The starting design, a 67-residue minibinder, laid its four-stranded sheet against a FixH family protein from an Acidobacteriaceae bacterium.

Target: MKWLAFEEPAQNGRSVERAAGRAAGFYPCLGARSRALCALVACAFGLLFAQERPGNFQLRLEPTAVLQANAPIPFRITVKDALGKPLIAAKVTLQIETPQHEQAKVFQAPAIDQGVYMAKPVFPSAGLWNVYVEARRNDEMTARTSEYNVRESLE

Starting binder: MKIIIIKLEGAFIRILYDEDNNEYRIFLRYKKDGKERERYEFVDAEDVGSMEELAEAFIKYVKEEIL

Predicted complex (target, then binder):
């Protein structure tokens, strides 16, 4: 089964209303064929996607509170280099997403100690969520994904 | 947070705008040689004119270079 979903143009301040059910929105009628003519853009994409190199960082992800919806949940992220030393001054990002990858949200994880970072995602609903974490330093990146069951908010 | 979802024959694409980092985050799932593969791709927003331009270009890239 194949879905087609071109976003827009009904998203002028209405994106929240359409986020859950928008499988086929309004389509731009202009430029439907122009993407086939953009060879220069395809070359640039090849360069853009070659920017990061795999790092050998060690990532540990630990929730520090009960996982419940609609509350900030602190996640401790410990990052070490390949030698097991704290990785300092990394850019650490946490992304939550449903297993279908149709809902996603990104949170920064600022450093709270040497090699220790903290993000506080808010899960918008209960159920199964993927938590993707990445650490970047220079042009190297390491990422991992863990799966969590988020319970309903108690109030 | 703005998300575009694109479903092609043999591929699923989700593009997410990360406003805090001014970056588009792309999830790609595709089927090739009977195997399903997944990967994340990233594009600085300053390198593209719009999310829609990125979506059009990425569709072409997936069809021509990946599938």
């Amino acid at each position: 089964m194949k879905w087609l979903a071109f976003e827009e143009p009904a998203q002028n301040g209405r994106s929240v209303e359409r986020a859950a059910g928008r499988a086929a929105g309004f389509y731009p009628c202009l430029g439907a064929r122009s993407r086939a003519l953009c060879a220069l853009v395809a070359c640039a994409f090849g360069l853009l996607f070659a920017q990061e190199r795999p790092g050998n960082f060690q990532l540990r992800l630990e929730p520090t509170a009960v996982l419940q919806a609609n509350a900030p949940i602190p996640f401790r992220i410990t990052v070490k280099d390949a030698l097991g030393k704290p990785l300092i001054a990394a850019k650490v990002t946490l992304q939550i997403e449903t297993p279908q990858h149709e809902q996603a949200k990104v949170f920064q994880a600022p450093a709270i100690d040497q090699g220790v970072y903290m993000a506080k995602p808010v899960f918008p609903s209960a159920g199964l969520w993927n938590v993707y974490v990445e650490a970047r330093r220079n042009d190297e990146m390491t990422a991992r994904t863990s799966e969590y069951n988020v319970r309903e908010s108690l109030e | 947070m703005k998300i575009i979802i694109i479903k092609l024959e043999g591929a699923f694409i989700r593009i997410l705008y990360d406003e805090d980092n001014n970056e588009y985050r792309i999830f790609l799932r595709y089927k090739k040689d009977g195997k399903e593969r997944e990967r994340y791709e990233f594009v600085d927003a300053e390198d593209v004119g719009s999310m829609e331009e990125l979506a059009e270009a990425f569709i072409k890239y997936v069809k021509e270079e990946i599938l």

The binder's K7, R14, E23 and R25 formed salt bridges with the target's E102, E97, R136 and E134, respectively, while its F12 and F27 rested against the target loop carrying H101. All structures and outcomes here were computed, and none was measured in an assay. Each variant was compared with the working design, the best binder up to that point.

The first edit, F12T, replaced a ring on the binder's strand 2 that lay against the target's H101 and E102. With it, the predicted hold on the target loosened greatly. No reliable pose emerged, which suggests that threonine was too small to support this loop as the ring had.

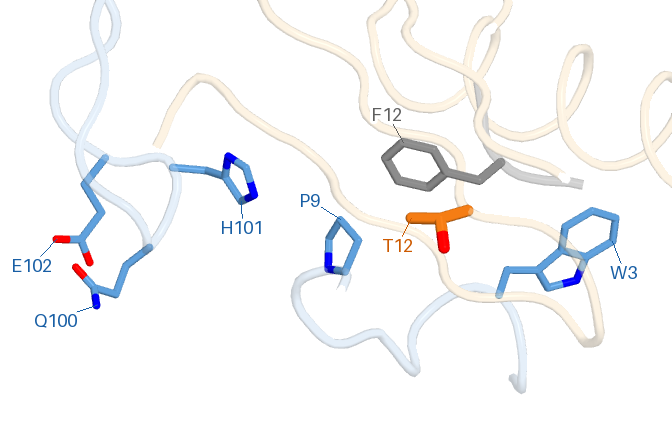
F12T beside the target's H101 and E102, with the old side chain gray, the new one orange and target residues blue. Throughout, dashed lines are the polar contacts of just the one model drawn; the description keeps to bonds found in a majority of the models.

F42N/D47K changed a strand 4 phenylalanine that grazed the target's Y132, E134, R136 and M141, and a loop aspartate with no lasting contact. The binder was expected to bind more tightly, and this became the working design. In a shifted pose, N42 hydrogen-bonded to the target's E134, K47 brushed its Q51, and binder R25 gained a hydrogen bond to target T93. An amide may suit the charged patch around E134 better than a ring, although the variant did not separate the two edits.

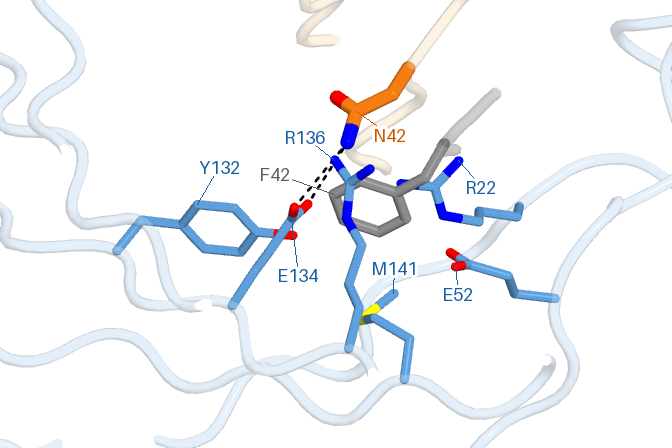
F42N near the target's Y132, E134, R136 and M141.

Y40R replaced a strand 4 tyrosine that hydrogen-bonded to the target's E97 and leaned on both E97 and Y132. The predicted effect on binding was favorable, and the edit was kept. Arginine still lay against Y132 but now formed a salt bridge with E97, so charge pairing probably added to the packing. As the pose adjusted, binder L16 also met the target's Q95 and V106.

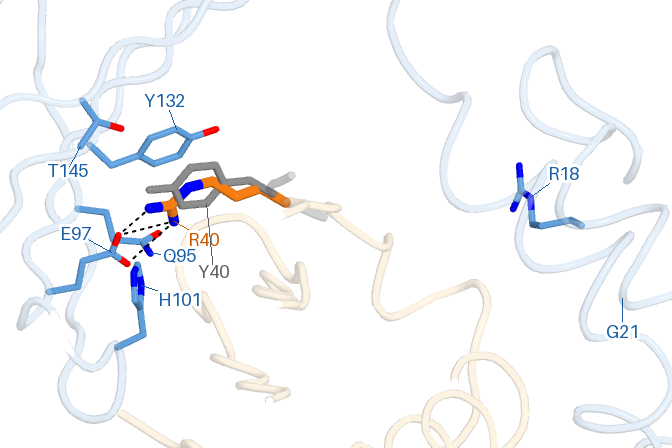
Y40R near the target's Q95, E97 and Y132.

R40Y/E53L removed that arginine from the target's E97 and Y132 and changed a helix glutamate that skimmed the target's L37. The pair yielded a looser binder in the prediction and was dropped. Y40 touched the target's R14, E97 and Y132, with a hydrogen bond to E97 replacing the salt bridge. Losing the charge pair is the likely cause, though E53L, which made no stable contact, may have contributed.

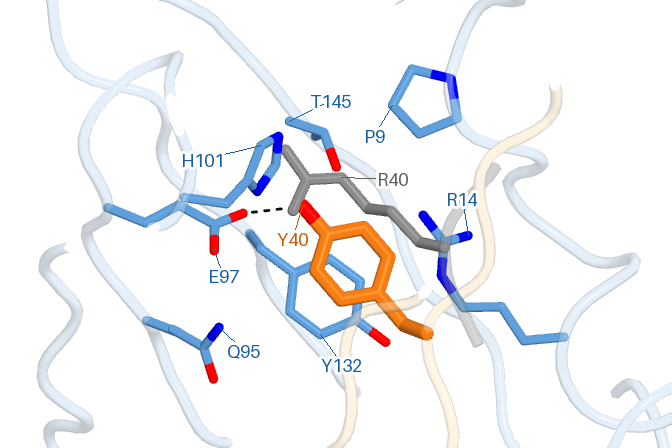
R40Y near the target's R14, E97 and Y132.

F27L exchanged the strand 3 ring resting on the target's H101 for leucine. Had it been adopted, the target was predicted to be held about equally tightly, so the working design stayed. L27 still reached H101, and the shifted pose gained some contacts while losing others. An aromatic ring was apparently not essential here.

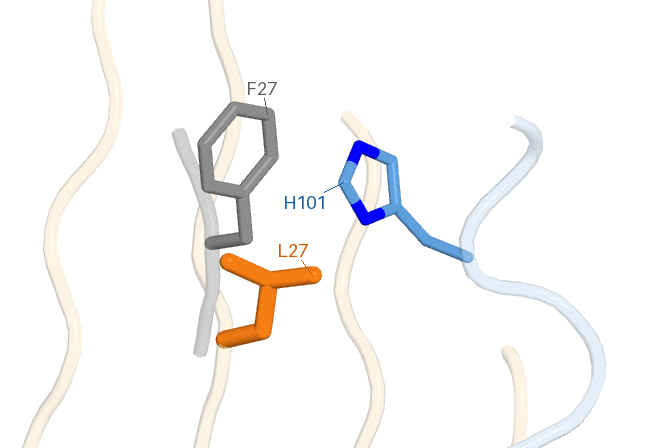
F27L beside the target's H101.

F27S put a small polar residue in place of the same ring against the target's H101. The modelled hold loosened sharply. Serine made no lasting contact, and the binder moved so that its E38 approached the like-charged target E97. Serine was probably too short to supply the packing that phenylalanine and leucine offered.

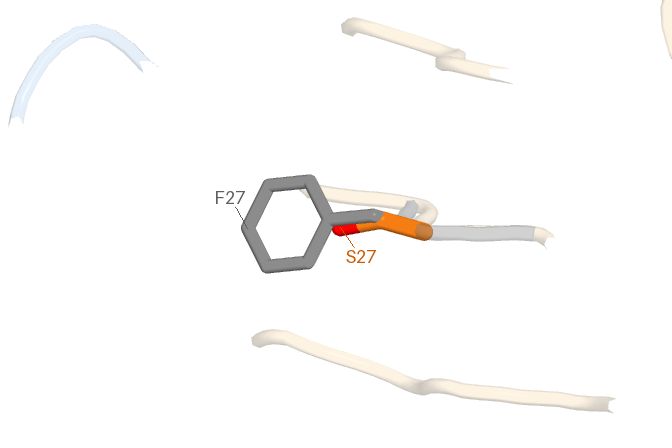
F27S, with the old binder laid onto the new pose and no target residue near enough to draw.

D20L/F58L altered a loop aspartate lying on the target's Q108 and a helix phenylalanine lying on its F45 and F49. The binder was expected to bind about as tightly as before, and neither edit was kept. L20 spread over the target's V106, F107 and Q108, whereas L58 retained only F45. A gain may have offset a loss, or both effects may have been small.

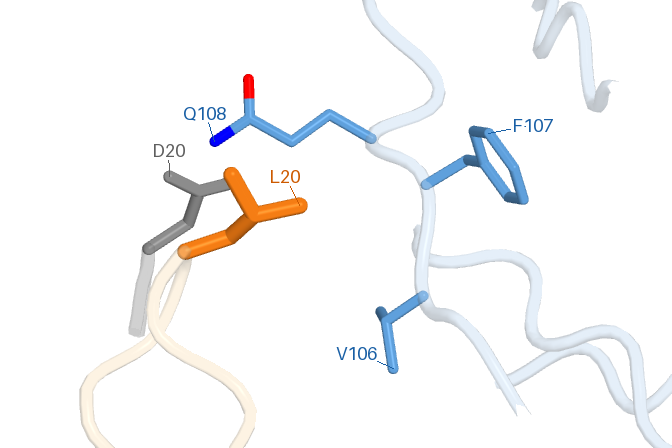
D20L beside the target's V106, F107 and Q108.

L16F enlarged a strand 2 leucine nestled against the target's Q95, A104 and V106. The computed effect on binding was unfavorable. Phenylalanine touched the same residues, so those contacts do not explain the loss, though the shifted pose hints that the ring fitted less comfortably.

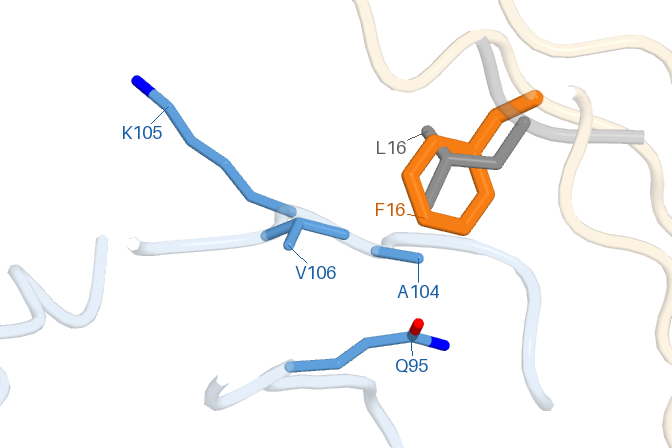
L16F beside the target's Q95, A104 and V106.

N21H/R25I changed a loop asparagine hydrogen-bonded to the target's K91, along with a strand 3 arginine. That arginine hydrogen-bonded to the target's T93 and Q95, lay on V106 and paired with E134, despite the like-charged R136 nearby. The edits yielded a far looser binder in the prediction, and no dependable pose was found. Isoleucine cannot reproduce the arginine's polar network, a plausible cause, but N21H may share the blame.

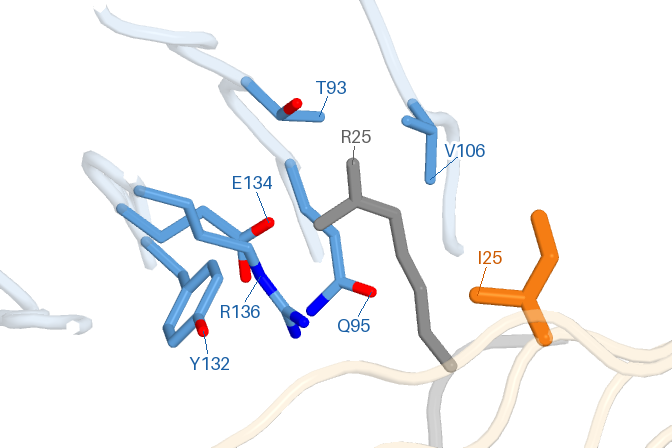
R25I near the target's T93, Q95, V106, E134 and R136.

R29H replaced a strand 3 arginine that only brushed the target's P99 and H101. Had it been adopted, the target was expected to be held much more weakly. H29 had no persistent contact, and the binder shifted, parting its F12, L16 and D18 from the target's E102, Q95 and V106, respectively. The arginine's faint contacts hardly account for so large a loss, so its role may have been indirect.

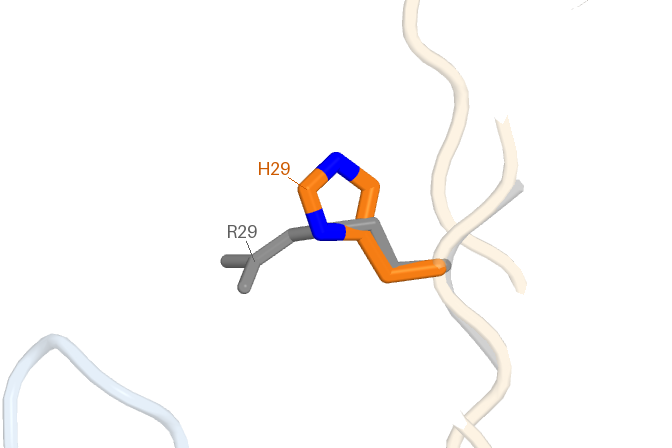
R29H, with the old binder laid onto the new pose and no target residue within drawing range.

F27I returned to the ring on the target's H101, this time with isoleucine. The predicted hold loosened greatly. I27 still touched H101, but binder R14 lost the target's A104, and binder L16 lost the target's Q95 and V106. Since leucine was tolerated and serine was not, the position seems to need both nonpolar bulk and a particular shape, which branching next to the backbone may spoil.

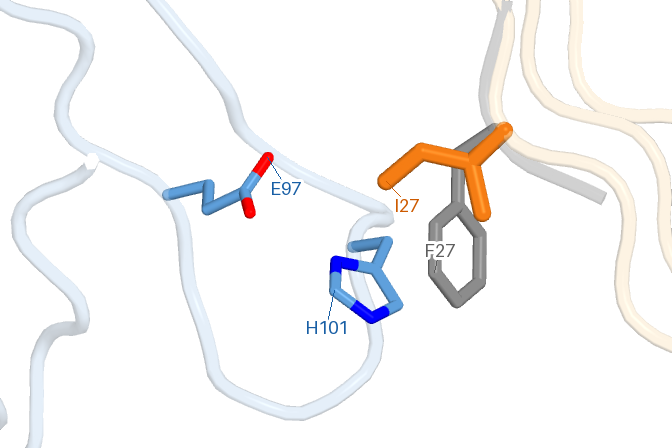
F27I near the target's E97 and H101, with the old binder laid onto the new pose.

N21Q/R25D again changed the asparagine at the target's K91 and the arginine spanning its T93, Q95, V106 and E134. The binder was expected to bind far less tightly, and it could not be placed with confidence. Aspartate would bring a negative charge toward E134. Both variants lacking R25 suggest that it mattered, but both also changed N21.

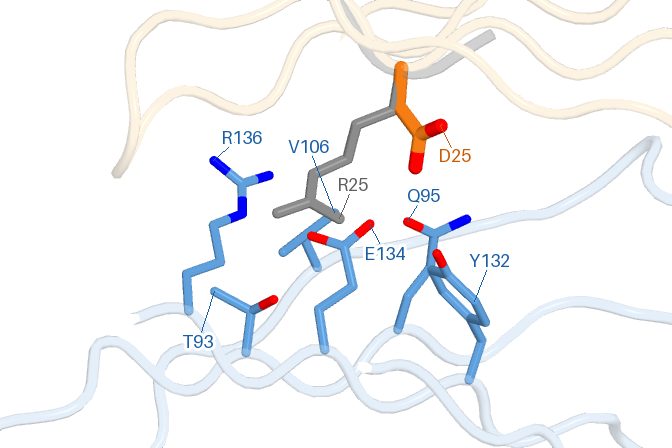
R25D near the target's T93, Q95, E134 and R136, with the variant laid onto the earlier design's pose.

R40Y/K47D reverted the arginine at the target's E97 and Y132 and the loop lysine that now rested on its L48. The predicted effect was strongly unfavorable. Y40 again offered E97 a hydrogen bond instead of a salt bridge, D47 scarcely reached L48, and binder E23 came near the like-charged target E134. The loss exceeded that of R40Y/E53L, suggesting that K47 contributed in its own right.

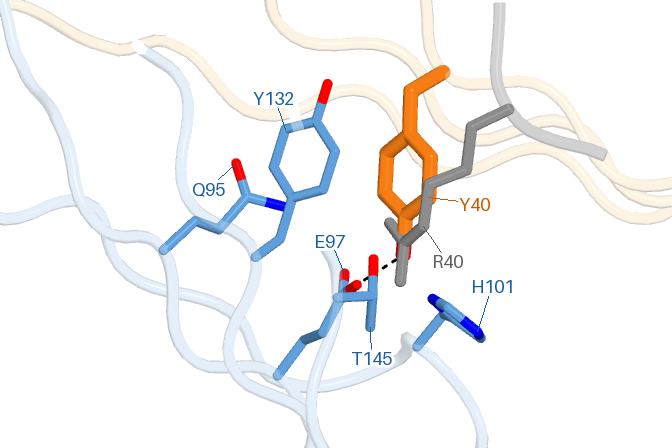
R40Y near the target's Q95, E97 and Y132.

E53Q removed the charge from the helix glutamate that grazed the target's L37. It yielded a binder predicted to be roughly equivalent to the working design and was not kept. Q53 made no stable contact, so this peripheral charge probably mattered little.

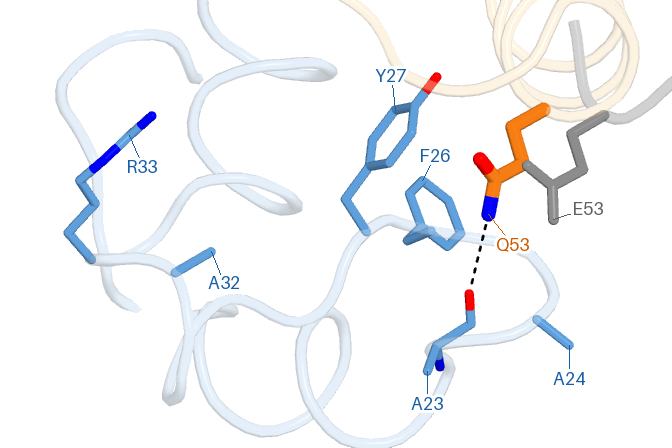
E53Q near the target's F26, Y27 and R33.

E41Y replaced a strand 4 glutamate lying against the target's F49. With it adopted, the target was predicted to be held more tightly, and this became the working design. Y41 covered the target's F49 and Q51, while binder R14 and D18 gained hydrogen bonds to the target's H101 backbone and Q108, respectively. An aromatic ring is probably a better neighbor for F49 than a carboxylate.

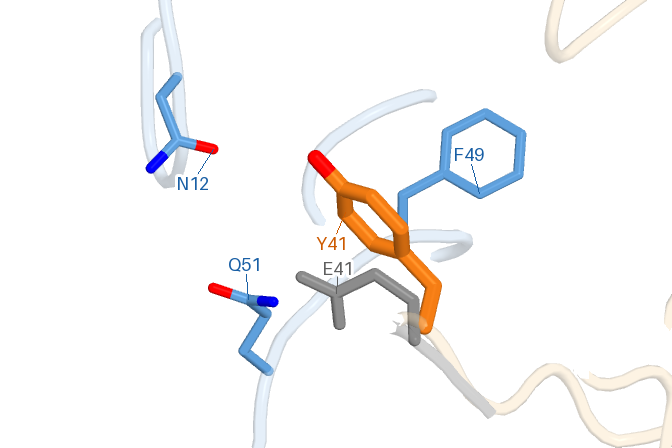
E41Y beside the target's F49 and Q51, with the old binder laid onto the new pose.

I66K put a charge on a loop position near the binder's C-terminus, where isoleucine had no lasting target contact. The modelled hold loosened greatly, and no trustworthy pose remained. Interface contacts do not explain this, but the isoleucine may have stabilized the binder's own fold.

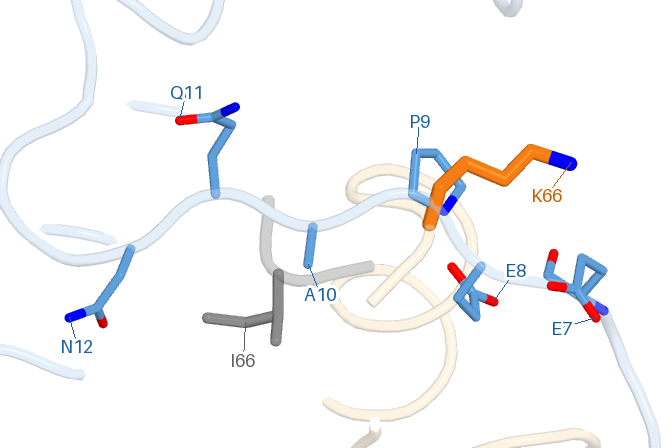
I66K near the target's E7, E8 and P9, with the variant laid onto the earlier design's pose.

The best design overall carried Y40R/E41Y/F42N/D47K. It had a confidently modelled interface and was predicted to bind far better than the start.

Final binder: MKIIIIKLEGAFIRILYDEDNNEYRIFLRYKKDGKERERRYNVDAEKVGSMEELAEAFIKYVKEEIL

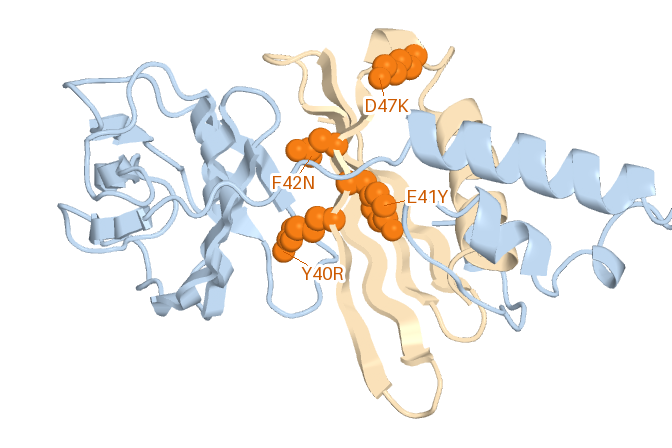
The final complex, with the target pale blue, the binder pale orange and the side chains changed by Y40R/E41Y/F42N/D47K as orange spheres.

Against this target, the predictions favor a sheet that offers positive side chains to exposed glutamates: binder R14 and R40 to target E97, binder K7 to target E102, and binder R25 to target E134, joined by the polar N42. They also favor well-fitted packing, with binder F12 and a phenylalanine or leucine at 27 against the target's H101 loop, and leucine at 16 against its V106. The target's nonpolar F45, L48 and F49 were covered by binder Y41, V43 and K47 and by helix residues including L54, F58 and Y61.

The predictions disfavor threonine at binder position 12, serine or isoleucine at 27, phenylalanine at 16, tyrosine in place of R40, and replacing N21 and R25 together. They also favor keeping the binder's R29 and I66, whose replacement was costly even though they had little or no contact with the target.